A binder at this site had to cover a mostly helical surface on which leucine, isoleucine, methionine and tyrosine lay among small polar and charged side chains. The chemical problem was to bury the hydrophobic groups without leaving their polar neighbors short of partners. The target was an HPt domain-containing protein from Aliidiomarina, possibly a single domain of it, and the binder was a nanobody. Every structure and outcome here was computed, and no binding was measured.

Target sequence: MQGKDAQLDTELLQQYVEILGKEGIAASFITFESMCPQYLQELHGLMGLENETAIRQCAHKMKGSCRSLGFIRLGQSMEVIEKEQWTMAQLEARVSAWGPMMHEDIAAAKAWLANQT

Starting nanobody: QVQLVESGGGVVQPGRSLRLSCAASGSIGSILFVGWYRQAPGKQRELVASIFVAIGSKNYADSVKGRFTISRDNSKNTMYLQMNSLKPEDTAVYYCYALVDDDDDGDSGYGDLYWGQGTQVTVSS

Co-folded model of the target and the binder:
Amino acid sequence: MQGKDAQLDTELLQQYVEILGKEGIAASFITFESMCPQYLQELHGLMGLENETAIRQCAHKMKGSCRSLGFIRLGQSMEVIEKEQWTMAQLEARVSAWGPMMHEDIAAAKAWLANQT
Amino acid sequence: QVQLVESGGGVVQPGRSLRLSCAASGSIGSILFVGWYRQAPGKQRELVASIFVAIGSKNYADSVKGRFTISRDNSKNTMYLQMNSLKPEDTAVYYCYALVDDDDDGDSGYGDLYWGQGTQVTVSS
């Protein structure tokens, strides 16, 4: 069982490899990677408007995308935005940290997949 | 939990079309991955088509690419399989399935598989 702070849910990803083969899950990582700039642009726009309800809704959507592909800590970070109390400064810090973390975790997922036979 | 009900199976001639439906009920917001498997007599179960729900990416078995199309109608919680140019080798029981987050509030990232009861598709002259 993967912990809350892990990068990847490798048990879930192994399930996907069995169902889809490596090419199937690889295509999904590429789709997720292409969605992330749109998510961040949407979040930044909502932060500029200080629209807390819409920010939480966007985080909920991002959390779902992360969890569906086994991105544990990326999803956990969005859950904090969705469900916890925060200041705008805390929100800005979290969103700023999420971008680099997302690049790191996508790279880790691709590397993990390349090592599967 | 999630319940899946298939419909749309039947007996058709080669070259014709069918559309299968899979209606989902229960904890729909926790569904991660949905799709169709089929099992022909004496054969192992075969993945046909699938969708990652949150990101929308689709996958197809090589044997059905270009002939079958998977789709979802989010407003009806219904998944479809459009099957064109049917061949005798497409004869099978078709099952919809879903990989579902096992926590109702969506906090868990791990899933359980749910299956429908299946719908028979028979392609014969």

Residues were numbered sequentially along each chain, not by an antibody scheme. All edits were made to the nanobody, and each round was compared with the parent, the best design up to that point.

In round 1, L99F, D101E and G111R together outperformed the starting design in silico and were kept. In CDR3, L99 had touched target L12 and Y16, whereas the larger F99 lay against Q15, Y16 and I19. R111 replaced a noncontacting glycine, forming a salt bridge to target D9 and a hydrogen bond to Q15 while leaning on L12. E101 made no lasting contact. The broader coverage plausibly helped, although no edit was tested alone.

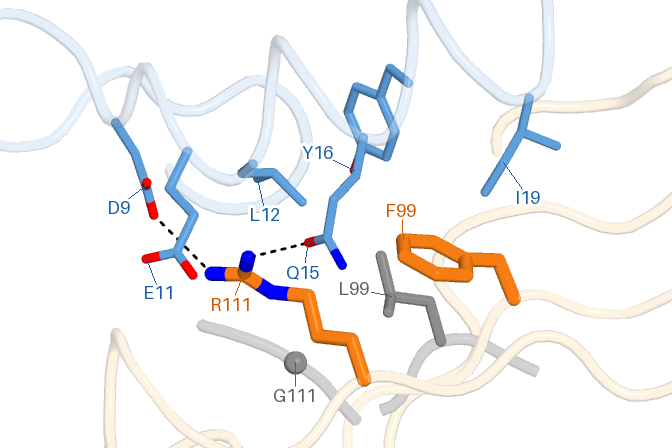
L99F and G111R near target D9, L12, Q15, Y16 and I19, with old side chains gray, new ones orange and target residues blue. Dashes in these pictures mark polar contacts in a single prediction; the text goes by what most predictions agree on, which may be fewer bonds.

Round 2 combined A54L, I55Y and D105Y and scored far below the parent. In CDR2, Y55 kept most of the isoleucine's contacts and added hydrogen bonds to target S68 and the S65 backbone. L54 met target S65, and Y105 only grazed R67. The contacts did not explain the drop, though two enlarged neighbors may have crowded the loop.

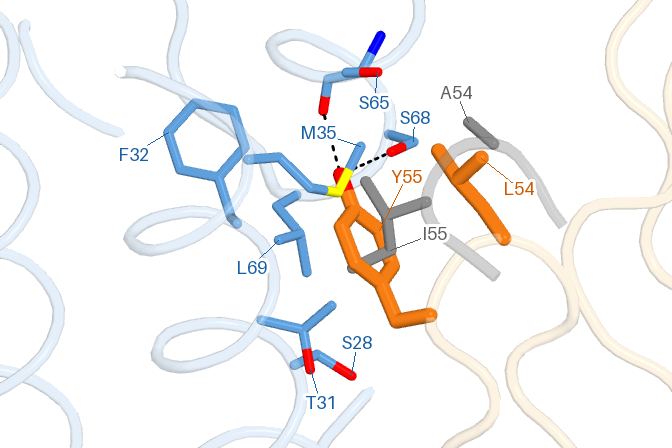
I55Y and A54L with target S28, T31, M35, S65, S68 and L69.

G29S and F33L, both in CDR1, outperformed the parent in round 3 and were carried forward. Position 29 remained out of contact, and L33 touched the same target Y16, I19 and L20 as the phenylalanine had. Binder Y97 gained target I19 and binder F99 gained target L12, suggesting that the smaller leucine let its neighbors settle closer.

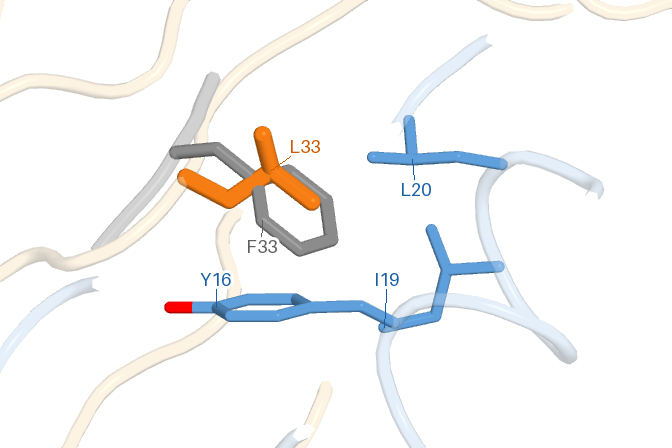
F33L beside target Y16, I19 and L20.

Round 4 introduced S50A, S57N and F99G, which underperformed by a wide margin. Glycine gave up all the contacts of F99, the pose shifted, and binder L33 lost target I19 and L20. N57 hydrogen-bonded to target S28 and T31, while position 50 still only brushed L20. Removal of the ring from a hydrophobic cluster was the likeliest cause.

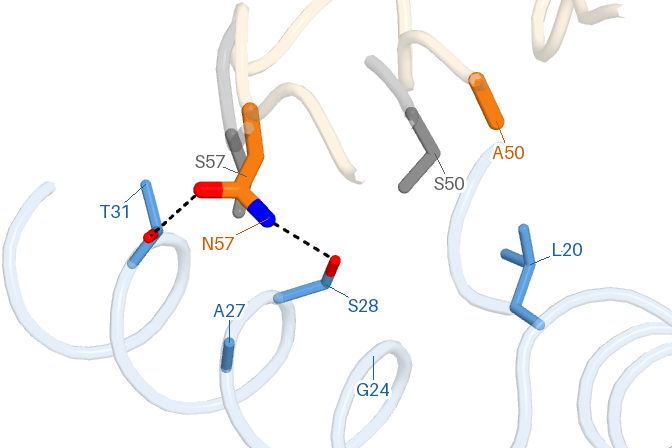
S57N and S50A near target L20, S28 and T31.

With N59M and R111A, round 5 scored level with the parent, which was retained. M59 traded a hydrogen bond to the target G24 backbone for contact with L20, and A111 lost the salt bridge to target D9. Either that bridge contributed little or the methionine compensated for it.

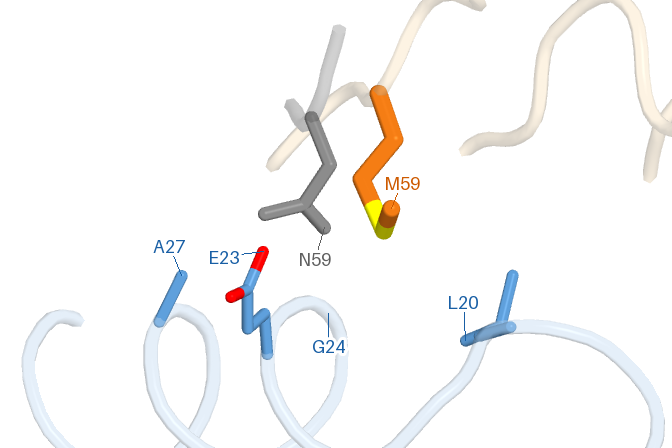
N59M beside target L20, E23, G24 and A27.

The round 6 edits, F52S, I55M and G106S, scored far below the parent. In CDR2, F52 had spanned target Y16, L20, I25, S28 and L69, but serine scarcely reached S28. M55 kept most of the isoleucine's partners, and position 106 stayed clear of the target. Emptying the hydrophobic space at 52 probably drove the loss.

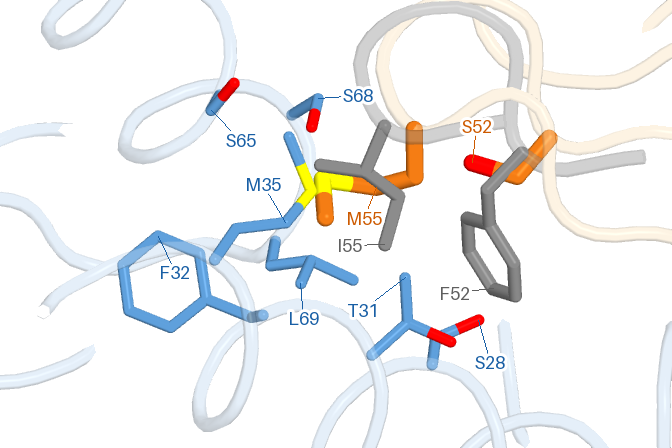
I55M and F52S with target S28, T31, M35, S65 and L69.

In round 7, L32V with R111Y underperformed the parent. V32 still touched target S68, whereas Y111 kept target L12 but lost D9 and Q15. Because alanine had been tolerated at 111, the missing salt bridge alone was an unlikely explanation; the bulky ring or the shorter residue at 32 may have fitted poorly.

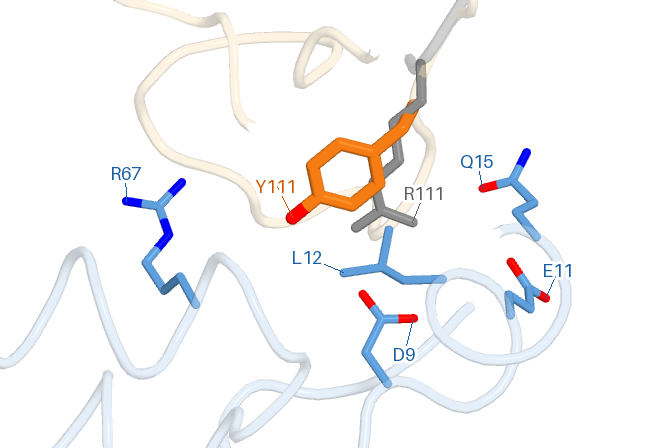
R111Y near target D9, L12 and Q15.

Round 8 brought I55W, S57E, Y97N and R111H and scored below the parent. W55 reached target S68 but lost S28 and T31, to which E57 now hydrogen-bonded. N97 largely withdrew from target I19, and H111 held D9 by a hydrogen bond instead of a salt bridge. Binder L33 and F52 each lost a hydrophobic partner, so new polar contacts apparently did not offset looser packing.

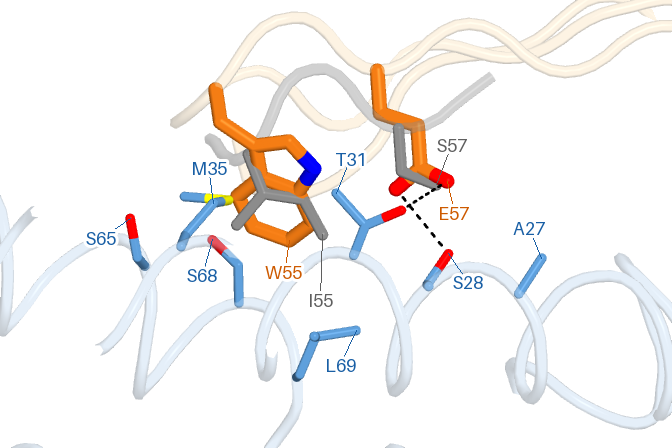
I55W and S57E with target S28, T31, M35, S68 and L69.

I28T, S57A, K58T and G106D scored above the parent in round 9 and became the new parent. Of these, only A57 made steady contact, resting on target S28 as well as the T31 that serine had touched. A methyl group may have suited this close approach better than a hydroxyl, although the other edits could have acted through loop shape or charge.

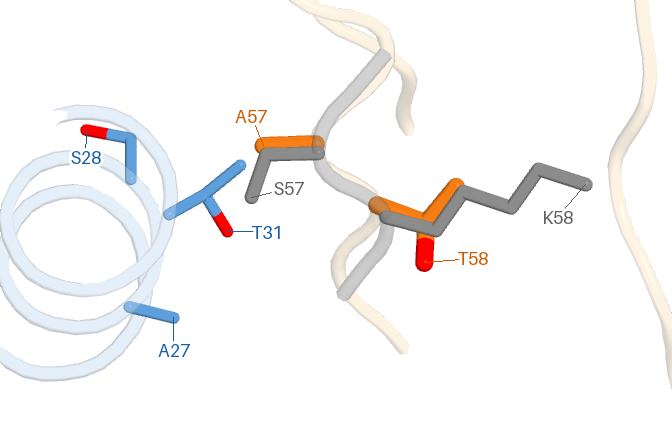
S57A and K58T near target A27, S28 and T31.

Round 10 tested L32Q, F52H and S108I, and the design underperformed. H52 hydrogen-bonded to target Y16, S28 and the S68 backbone but lost L20 and I25. Q32 loosened the contact with target S68, and I108 merely skimmed Q2. Polar groups seemed a poor exchange for hydrophobic ones here.

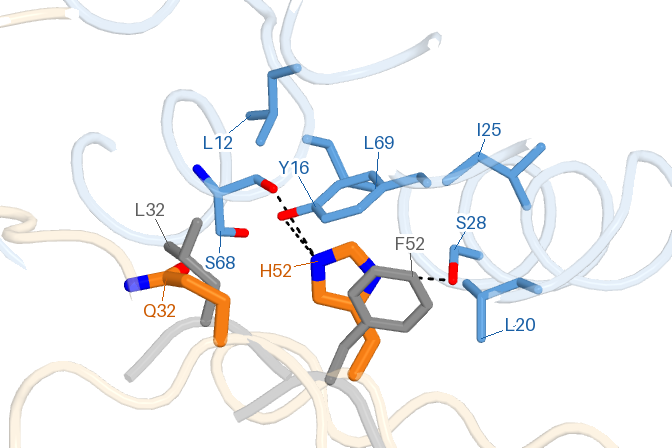
F52H and L32Q with target Y16, L20, I25, S28, S68 and L69.

For I55Q, G109M and R111Y in round 11, the score fell below the parent's. Q55 gained a hydrogen bond to target S68 but released S28, T31 and S65. Y111 hydrogen-bonded to target D9 yet lost Q15, and M109 found no partner. Reduced coverage at 55 or 111 could account for the decline.

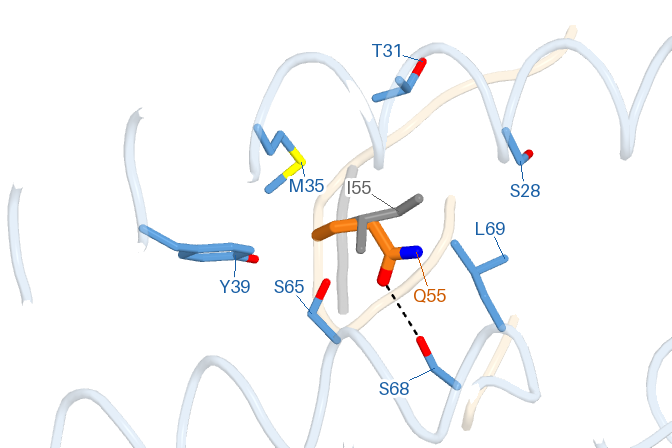
I55Q among target S28, T31, M35, S65, S68 and L69.

G109Y and R111I left the score essentially unchanged in round 12 and were not adopted. I111 retained only target L12, while Y109 newly reached target M1 and R67, and binder E101 formed a salt bridge to that arginine. These gains may have balanced the loss of target D9 and Q15.

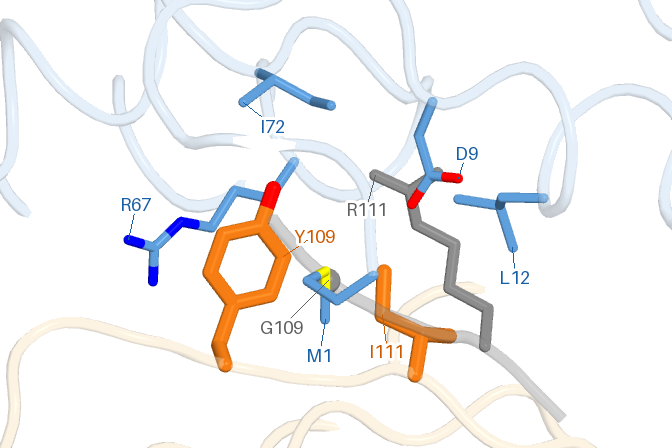
R111I and G109Y near target M1, D9, L12 and R67, with the old binder superimposed on the new pose.

Round 13, comprising F52I, D107N and S108V, matched the parent without replacing it. Of the phenylalanine's partners, I52 kept only target L20, and positions 107 and 108 remained peripheral. The contacts did not explain this tolerance, but comparison with serine and histidine suggested that hydrophobic character mattered more than a ring.

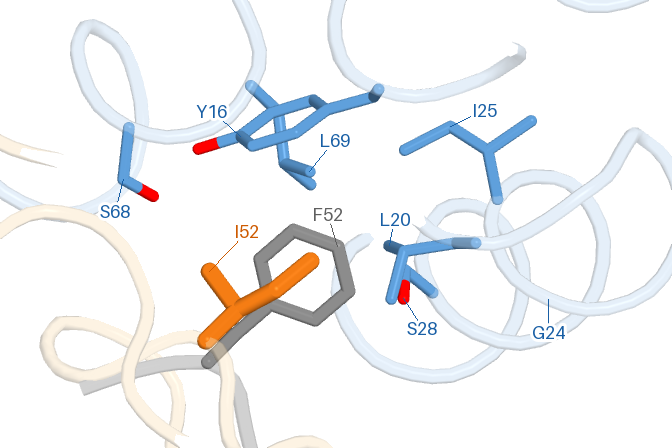
F52I with target Y16, L20, I25, S28 and L69.

In round 14, L32S and N59S underperformed the parent. S32 exchanged contact with target S68 for a hydrogen bond to Y16, S59 drew back from target G24, and binder R111 lost target Q15. Both shorter side chains presumably left the edges of the interface less well filled.

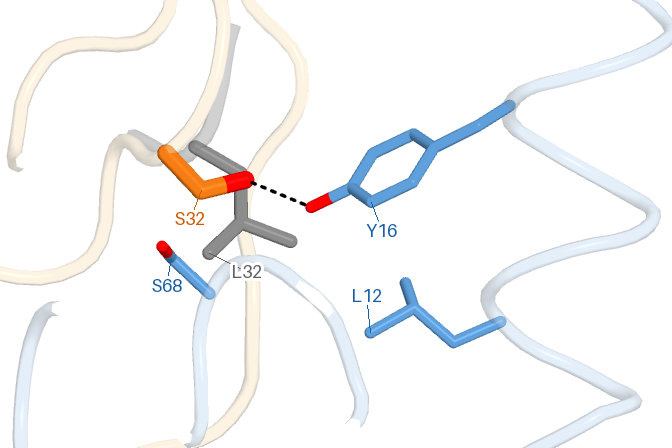
L32S near target L12, Y16 and S68.

A57Y, N59T and F99N scored far below the parent in round 15. Y57 added target A27, while T59 only brushed L20 and G24. N99 offered a hydrogen bond to target Q15 in place of the ring's packing across L12, Q15, Y16 and I19. As with glycine, the likely cost was uncovering that patch.

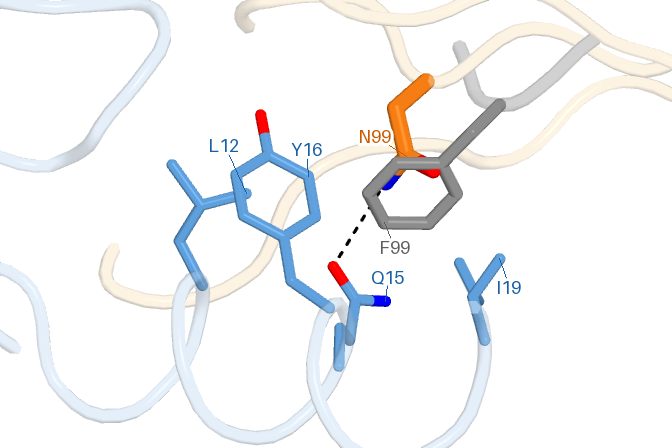
F99N with target L12, Q15, Y16 and I19.

The best design was that of round 9, which also carried the edits of rounds 1 and 3. It scored far above the starting nanobody, and its interface was predicted with confidence.

Final nanobody: QVQLVESGGGVVQPGRSLRLSCAASGSTSSILLVGWYRQAPGKQRELVASIFVAIGATNYADSVKGRFTISRDNSKNTMYLQMNSLKPEDTAVYYCYAFVEDDDDDDSGYRDLYWGQGTQVTVSS

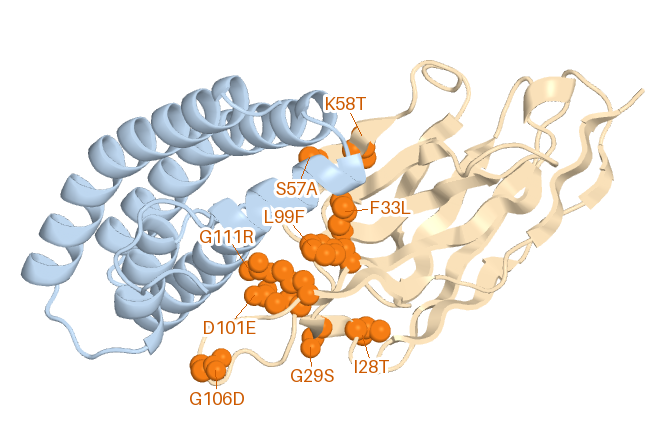
The whole final complex, with the target pale blue, the binder pale orange and side chains differing from the start as orange spheres.

The predictions favored hydrophobic coverage of two adjoining patches, although grouped edits left individual contributions uncertain. Target L12, Y16, I19 and L20 were best served by phenylalanine at binder position 99 and leucine at 33, with Y97 and framework Y37 and L47 alongside. The patch around target I25, S28, T31, M35 and L69 favored phenylalanine or isoleucine at binder position 52, isoleucine at 55 and a small alanine at 57. At the edges, every design replacing binder L32 scored lower, and 59 accepted asparagine or methionine. Arginine at 111 paired with target D9, but designs with alanine or isoleucine there held level. The predictions argued against glycine or polar residues in place of F99, polar residues at 52, aromatic rings at 55 or 111, and hydrogen bonds gained at the expense of hydrophobic packing.